The target was a DNA-binding protein from Pseudomonadota: MTTTNEIADKIAAEQSLTKAQAKTIVESVFKQITDAALAGAETSIPSFGKFKLKDTPEREGRNPATGATIKIAASKKLTFTPGKAVKDALNG

The starting antibody Fv, numbered sequentially along each chain, was: VH: QVQLVQSGAEVKKPGASVKVSCKASGYGATEAVMHWVRQAPGQGLEWMGYIIMDVGLTKYHQNFKDRVTMTRDTSISTAYMELSRLRSDDTAVYYCARENPFDEDSLAMYYWGQGTTVTVSS VL: DIVMSQSPSSLSASVGDRVTITCKSSQSLYDSEVKRNYLAWYQQKPGKSPKLLIYWASDLHSGVPDRFSGSGSGTDFTLTISSLQPEDFATYYCQQDYKNITFGQGTKLEIK

In silico complex, binder last:
Amino acid sequence: MTTTNEIADKIAAEQSLTKAQAKTIVESVFKQITDAALAGAETSIPSFGKFKLKDTPEREGRNPATGATIKIAASKKLTFTPGKAVKDALNG
Amino acid sequence: QVQLVQSGAEVKKPGASVKVSCKASGYGATEAVMHWVRQAPGQGLEWMGYIIMDVGLTKYHQNFKDRVTMTRDTSISTAYMELSRLRSDDTAVYYCARENPFDEDSLAMYYWGQGTTVTVSS
Amino acid sequence: DIVMSQSPSSLSASVGDRVTITCKSSQSLYDSEVKRNYLAWYQQKPGKSPKLLIYWASDLHSGVPDRFSGSGSGTDFTLTISSLQPEDFATYYCQQDYKNITFGQGTKLEIK
Repeated sequence: MTTTNEIADKIAAEQSLTKAQAKTIVESVFKQITDAALAGAETSIPSFGKFKLKDTPEREGRNPATGATIKIAASKKLTFTPGKAVKDALNG
Repeated sequence: QVQLVQSGAEVKKPGASVKVSCKASGYGATEAVMHWVRQAPGQGLEWMGYIIMDVGLTKYHQNFKDRVTMTRDTSISTAYMELSRLRSDDTAVYYCARENPFDEDSLAMYYWGQGTTVTVSS
Repeated sequence: DIVMSQSPSSLSASVGDRVTITCKSSQSLYDSEVKRNYLAWYQQKPGKSPKLLIYWASDLHSGVPDRFSGSGSGTDFTLTISSLQPEDFATYYCQQDYKNITFGQGTKLEIK
């Protein structure tokens, strides 16, 4: 499993930055993606994919114990959708 | 203005390698998929593969996967295609072609380089 | 690979004619999630690079004259030139980008 520390350490070495500076940069990237999504904006990494907030509306389900109709609450989800080129390159 | 400018014509012997460059300028130059397509004399278009410029991920057509390498240098917005173990039927015009990076579901080739003629002769 | 078959392989026509070129794929190019067909058309003049005419089967690329149109869905697609002009004599290629990339073999459109 690759962590943000491992990504940042490699960037620091490659770009002659401190590990702390590189970590701050990596964390800022993800904070900006999240902030944009919360503001209703998408973040596009062109030809790679998009990040956006998906609203799943309230819907009906069934209580498995009783069979009764129940309401499933609305939720928000930060999603990533890869672009066609990425999907094709990963799937021979 | 989007432009793709390719390196000049090459004459090679069978068994050699050739490396063609494609310098991209204009909007989205380092953010696009760059395709490589070739055309033998009097023949149709043949897709060789692509590189996602921003991340360096490649996809090669099976006919070329053991002989082709696609790379890029994003600092100069340039893509490269290297074809090794050349044979006479590799004689063709080699094109780079760029998709629209902001239509993430399409790989249609919006912009084309001028072509690079590679001649392989014994 | 998805095989793309164009017909005719060549044709002769006069300025002002209506011309149709067909392209058939070995499998459907329609994607129900995107609700589009992964089909493009290109024009190529001798000694020149190809130029994009149509993408998504029917969407006209910027700067392409509106006498060009694309139609079809699934496996059968048509490029139409409604009133042929002198600059339209060229070779035309269809291309799928549904799974990898393949081109049709081309259709040469000649004067006469």

Every structure and binding outcome here was computed, and none was measured.

Bearing the light Tyr38His change, the first mutant was predicted to bind about as strongly as the starting design, which remained the current lead. In this CDR-L1 position, both tyrosine and histidine lay against target Lys84, so the smaller ring appeared to do the same job. Light Asp97 also gained a backbone hydrogen bond to that lysine, without evident benefit.

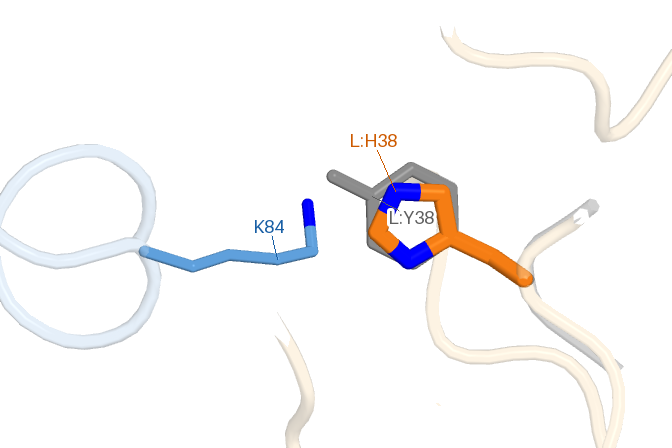
Light Tyr38His beside target Lys84, with the old side chain in gray, the new one in orange and the target in blue. These views use one predicted model apiece and draw its polar contacts as dashes; the text goes by what most predictions agree on, which may be fewer bonds.

Modelled engagement of the target by the heavy Glu31Asp mutant persisted essentially unchanged, and the glutamate was kept. This CDR-H1 residue had rested on target Pro46 and made a backbone hydrogen bond to target Ser47. The shorter aspartate lost the bond and only grazed the proline, which heavy Phe102 also stopped covering. Either these contacts contributed little, or the light Asp97 bond to target Lys84, which appeared again, offset their loss.

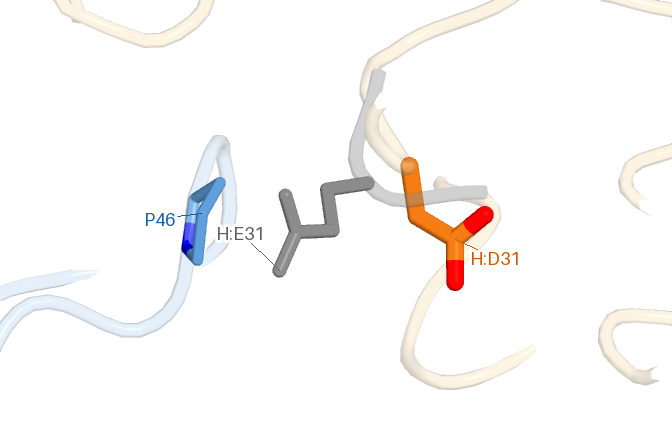
Heavy Glu31Asp beside target Pro46.

Heavy Asp105Ser, in CDR-H3, was expected to leave the complex about as stable as before and was not adopted. Both side chains only brushed target Lys84, and the light Asp97 bond to that lysine formed once more. The negative charge of the aspartate therefore seemed dispensable, despite the positive charge nearby.

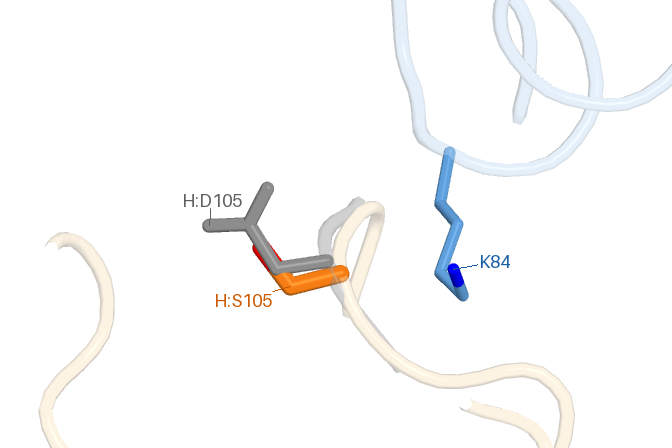
Heavy Asp105Ser beside target Lys84.

When it came to heavy Asp105Asn, predicted binding stayed about where it was, and so did the current lead. Asparagine kept roughly the shape of aspartate without its charge, making this a cleaner comparison than serine. It gave the same marginal contact with target Lys84 and the same added bond from light Asp97.

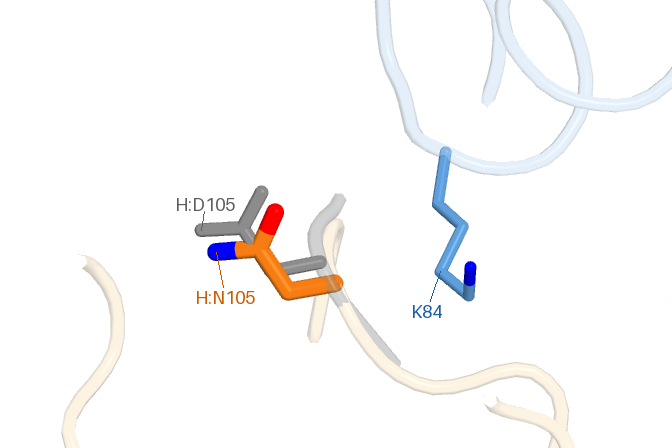
Heavy Asp105Asn beside target Lys84.

On assessment, heavy Glu99Asn outperformed the starting design in predicted binding and became the current lead. The CDR-H3 glutamate had formed a hydrogen bond with target Ser47, whereas asparagine scarcely reached it, so the contacts did not explain the gain. One possibility was that shielding a charged carboxylate from water had cost more than its bond to a neutral serine repaid.

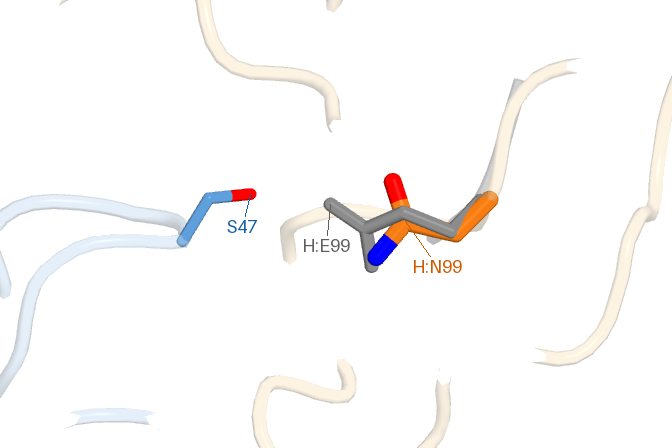
Heavy Glu99Asn beside target Ser47.

With heavy Glu104Leu added, the binder was predicted to hold the target more strongly, and this change was also carried forward. In the preceding lead, this CDR-H3 glutamate had hydrogen-bonded to target Ser44 and leaned on target Lys50. Leucine spread across target Pro46, Ser47, Gly49 and Lys50, and its backbone bonded to that of target Lys84.

Nearby, heavy Pro101 gained contact with target Pro46 and a bond between its backbone and that of target Ser47. Heavy Lys59 settled against target Asp88 while losing its bond to the backbone of target Gly92. A branched, nonpolar side chain probably fitted this stretch of small residues better and helped seat the whole loop.

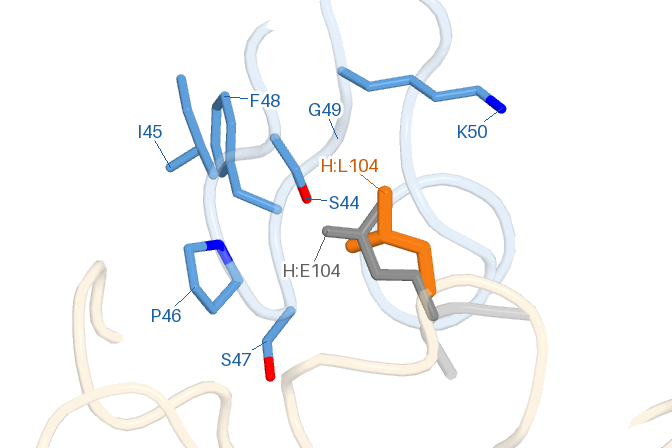
Heavy Glu104Leu with the target segment from Ser44 to Lys50.

Computed engagement by the heavy Ile52His mutant waned, so isoleucine stayed at this CDR-H2 position. It had nestled against Ala85 and Val86 in the target helix. Histidine instead lay against target Ser47 and bonded to its backbone, while heavy Asn99 gained a bond to the same serine. The added polar contacts apparently could not replace the hydrophobic fit against the helix.

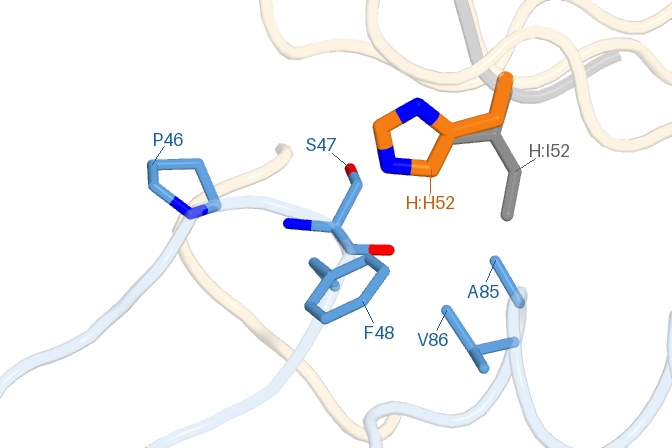
Heavy Ile52His among target Pro46, Ser47, Phe48, Ala85 and Val86.

Heavy Leu104Tyr was expected to weaken the complex severely and was rejected. Tyrosine kept the contact with target Pro46 and the backbone bond with target Lys84, but traded target Ser47, Gly49 and Lys50 for packing and a hydrogen bond at target Ser44. Heavy Lys59 also lost its packing against target Asp88, and light Asp97 lost the bond to target Lys84 that it made in the current lead.

The long, rigid ring probably could not sit where leucine had. Both glutamate and tyrosine had bonded to target Ser44 and both ranked below leucine, suggesting that fit mattered more here than that hydrogen bond.

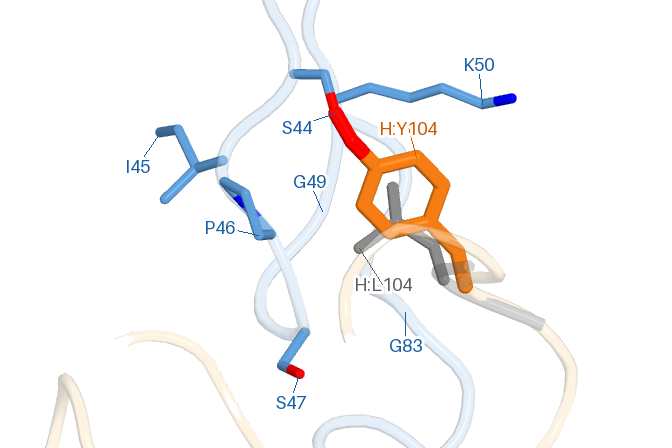
Heavy Leu104Tyr among target Ser44, Pro46, Ser47, Gly49 and Lys50.

As for light Tyr38His, now made on the current lead, predicted binding again stayed about level and the tyrosine was retained. Either ring rested against target Lys84, and no other contacts shifted. The same result in two backgrounds supported the view that this position accepted both rings.

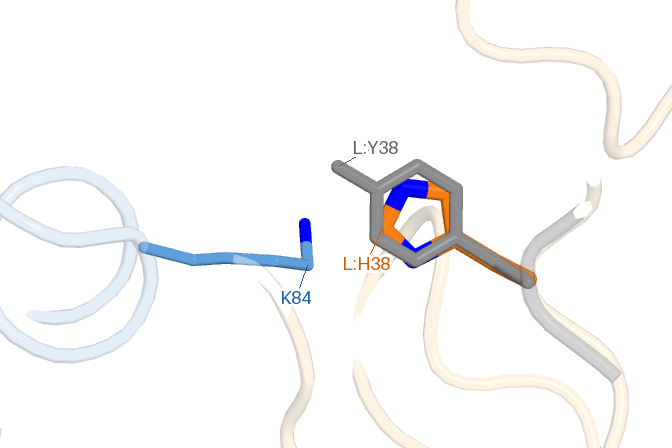
Light Tyr38His beside target Lys84.

Heavy Phe102Trp was assessed next and, in the predictions, performed much like the current lead, which was kept. Both CDR-H3 aromatics covered target Pro46. Aromatic faces commonly pair well with proline rings, and phenylalanine seemed to supply enough surface already, since the larger indole found no additional partner.

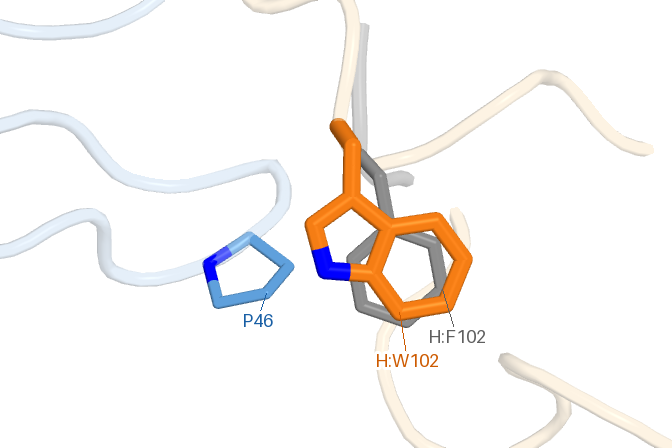
Heavy Phe102Trp beside target Pro46.

Carrying heavy Tyr50Lys, the binder was modelled as binding less strongly, and the change was dropped. The CDR-H2 tyrosine had sat against target Ala85 and hydrogen-bonded to its backbone. Lysine kept the packing but exchanged the bond for a salt bridge with target Asp88. Meanwhile, heavy Leu57 came away from target Val86 and Leu90, and heavy Lys59 lost its packing against target Asp88. Salt bridges often yield little where water competes for the charges, and this one apparently did not make up for a looser fit along the helix.

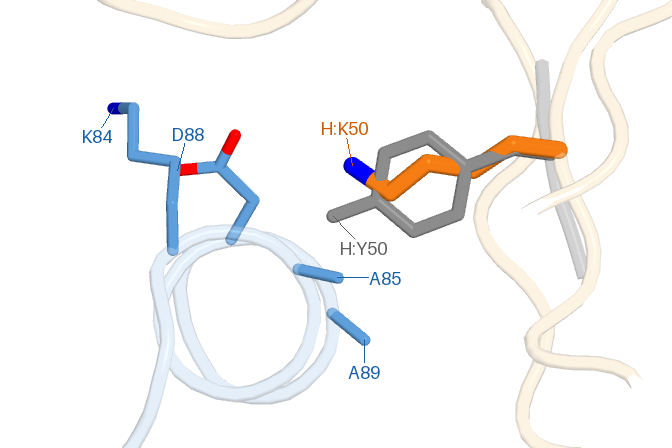
Heavy Tyr50Lys with target Lys84, Ala85, Asp88 and Ala89.

Predicted engagement by the light Tyr98Trp mutant held about steady, leaving the current lead in place. The CDR-L3 backbone hydrogen bond to target Lys84 survived, as was reasonable for a bond that did not use the ring. Heavy Leu57 lost contact with target Val86, Ala89 and Leu90 at no clear cost, which cautioned against blaming the heavy Tyr50Lys result on that leucine alone.

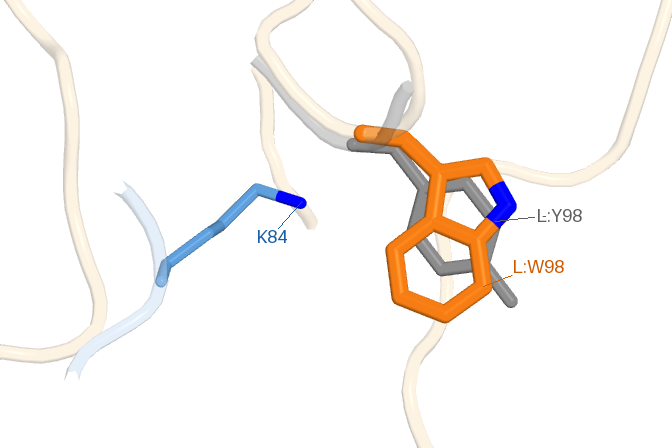
Light Tyr98Trp beside target Lys84.

Heavy Asp54Leu was expected to strengthen the complex, and it joined heavy Glu99Asn and Glu104Leu in the current lead. The CDR-H2 aspartate had made no lasting contact with the target. Leucine reached target Phe48, which neighbouring heavy Val55 also touched, and heavy Asn99 gained a hydrogen bond to target Ser47. The likeliest explanation was that a nonpolar side chain covered more of the aromatic ring while removing a charge from its surroundings.

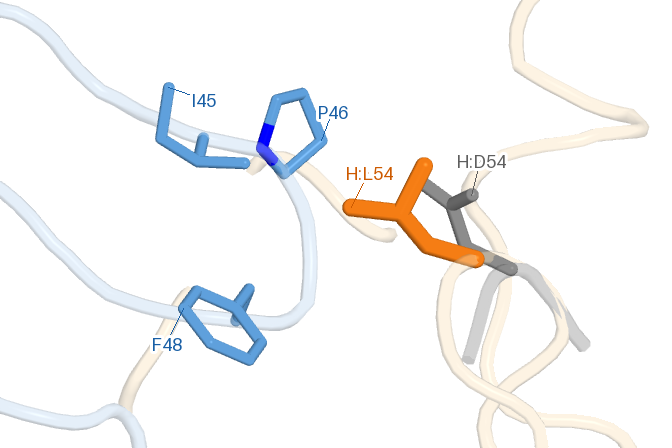
Heavy Asp54Leu with target Ile45, Pro46 and Phe48.

In the case of heavy Asp105Pro, computed binding got worse, and the aspartate remained. Proline skimmed target Lys84 just as aspartate had, so the contacts offered no explanation. Since serine and asparagine had been tolerated earlier, loss of charge was an unlikely cause. Proline restricts the backbone and lacks an amide hydrogen, and it may have strained the loop next to heavy Leu104.

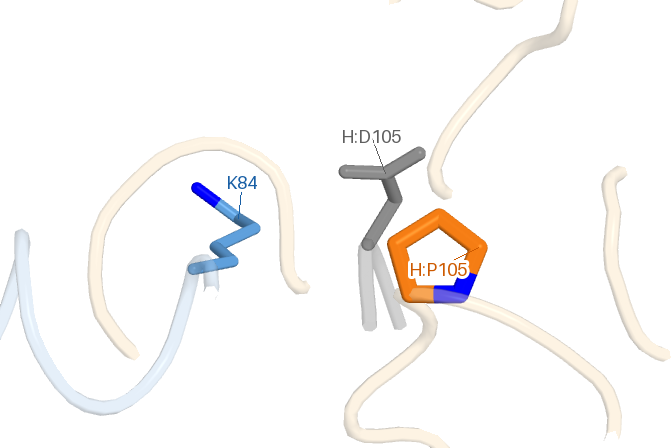
Heavy Asp105Pro beside target Lys84.

When assessed, heavy Thr58Ile roughly matched the current lead in predicted binding and was not taken forward. Both side chains at this CDR-H2 position made only glancing contact with target Ala89, so the added hydrophobic surface had little to meet. Heavy Leu57 lost its packing against target Ala89, as did heavy Lys59 against target Asp88, with no apparent penalty.

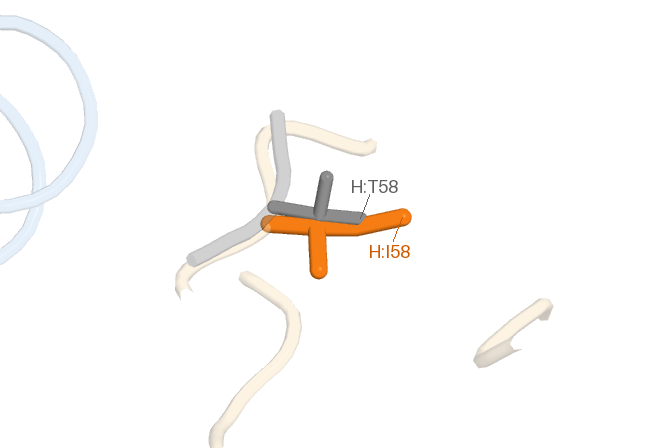
Heavy Thr58Ile, with no target residue near enough to be drawn.

Bearing heavy Leu54Lys, the binder was predicted to bind less strongly, so leucine was retained. Lysine lay against target Ile45 instead of target Phe48, and the bond from heavy Asn99 to target Ser47 disappeared. Both a negative and a positive side chain had now ranked below leucine. This suggested that the position rewarded nonpolar contact with the phenylalanine, beyond simple removal of an acid.

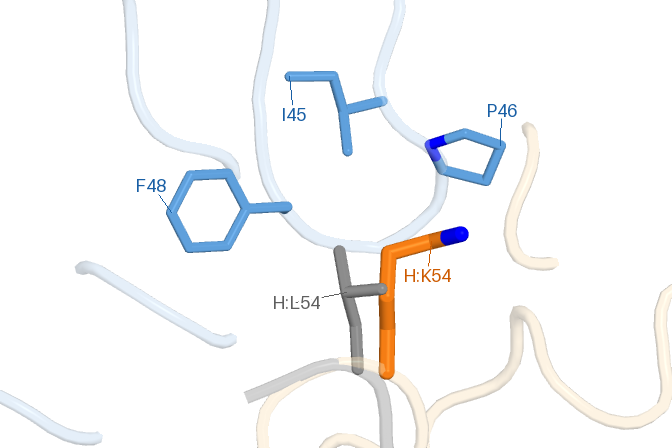
Heavy Leu54Lys with target Ile45, Pro46 and Phe48.

Modelled engagement by the heavy Phe102Tyr mutant was essentially unchanged, and phenylalanine stayed. Tyrosine covered target Pro46 as phenylalanine and tryptophan had, and its hydroxyl added no bond to the target. The three aromatics appeared interchangeable, although no nonaromatic residue was tried here.

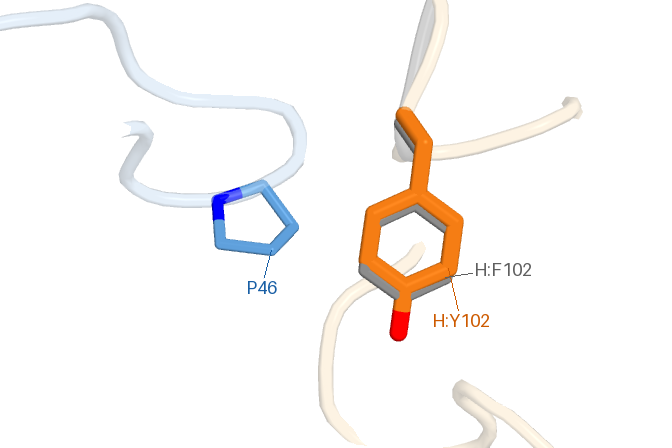
Heavy Phe102Tyr beside target Pro46.

The best design of the series combined heavy Asp54Leu, Glu99Asn and Glu104Leu with an unchanged light chain. It ranked far above the start in predicted binding, and its interface was modelled with confidence.

Its sequence was: VH: QVQLVQSGAEVKKPGASVKVSCKASGYGATEAVMHWVRQAPGQGLEWMGYIIMLVGLTKYHQNFKDRVTMTRDTSISTAYMELSRLRSDDTAVYYCARNNPFDLDSLAMYYWGQGTTVTVSS VL: DIVMSQSPSSLSASVGDRVTITCKSSQSLYDSEVKRNYLAWYQQKPGKSPKLLIYWASDLHSGVPDRFSGSGSGTDFTLTISSLQPEDFATYYCQQDYKNITFGQGTKLEIK

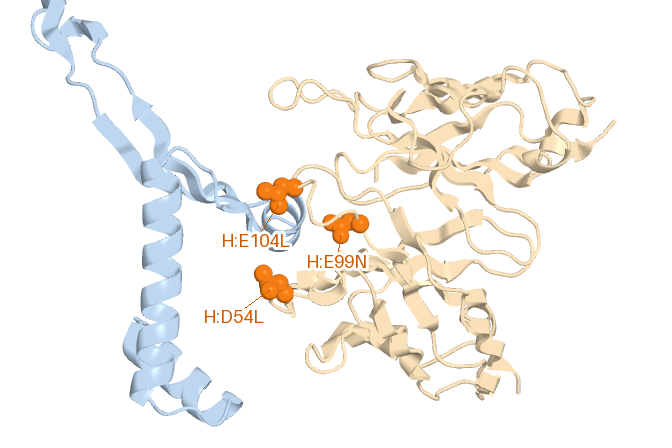
The whole final complex, with the target in pale blue, the binder in pale orange and the side chains that differ from the start as orange spheres.

Overall, the predictions favored a binder that covered two parts of the target with mostly uncharged side chains: the loop and strand from Pro46 to Lys50, and the helix from Lys84 to Leu90. All three retained changes faced the first part, and each replaced an acidic residue. The preferred residues were leucine at heavy 54 against target Phe48, neutral asparagine at heavy 99 beside target Ser47, and leucine at heavy 104 across target Pro46, Ser47, Gly49 and Lys50. Any of the three aromatics served at heavy 102, while heavy Pro101 supplied a backbone bond to target Ser47.

Along the helix, the predictions favored keeping aromatic heavy Tyr50, with its bond to the backbone of target Ala85, and aliphatic heavy Ile52 against target Ala85 and Val86. Heavy Leu57, Lys59 and Leu107 completed that face but were never varied. The light chain met target Lys84 through the ring of light Tyr38 and backbone bonds from light Asp97 and Tyr98, and the ring swaps tried in that chain made little difference.

The choices to avoid, by the same predictions, were a charged residue at heavy 54, glutamate at heavy 99 or 104, lysine at heavy 50, histidine at heavy 52, proline at heavy 105 and, above all, tyrosine at heavy 104. A new hydrogen bond or salt bridge did not improve predicted binding when it came at the expense of close nonpolar packing.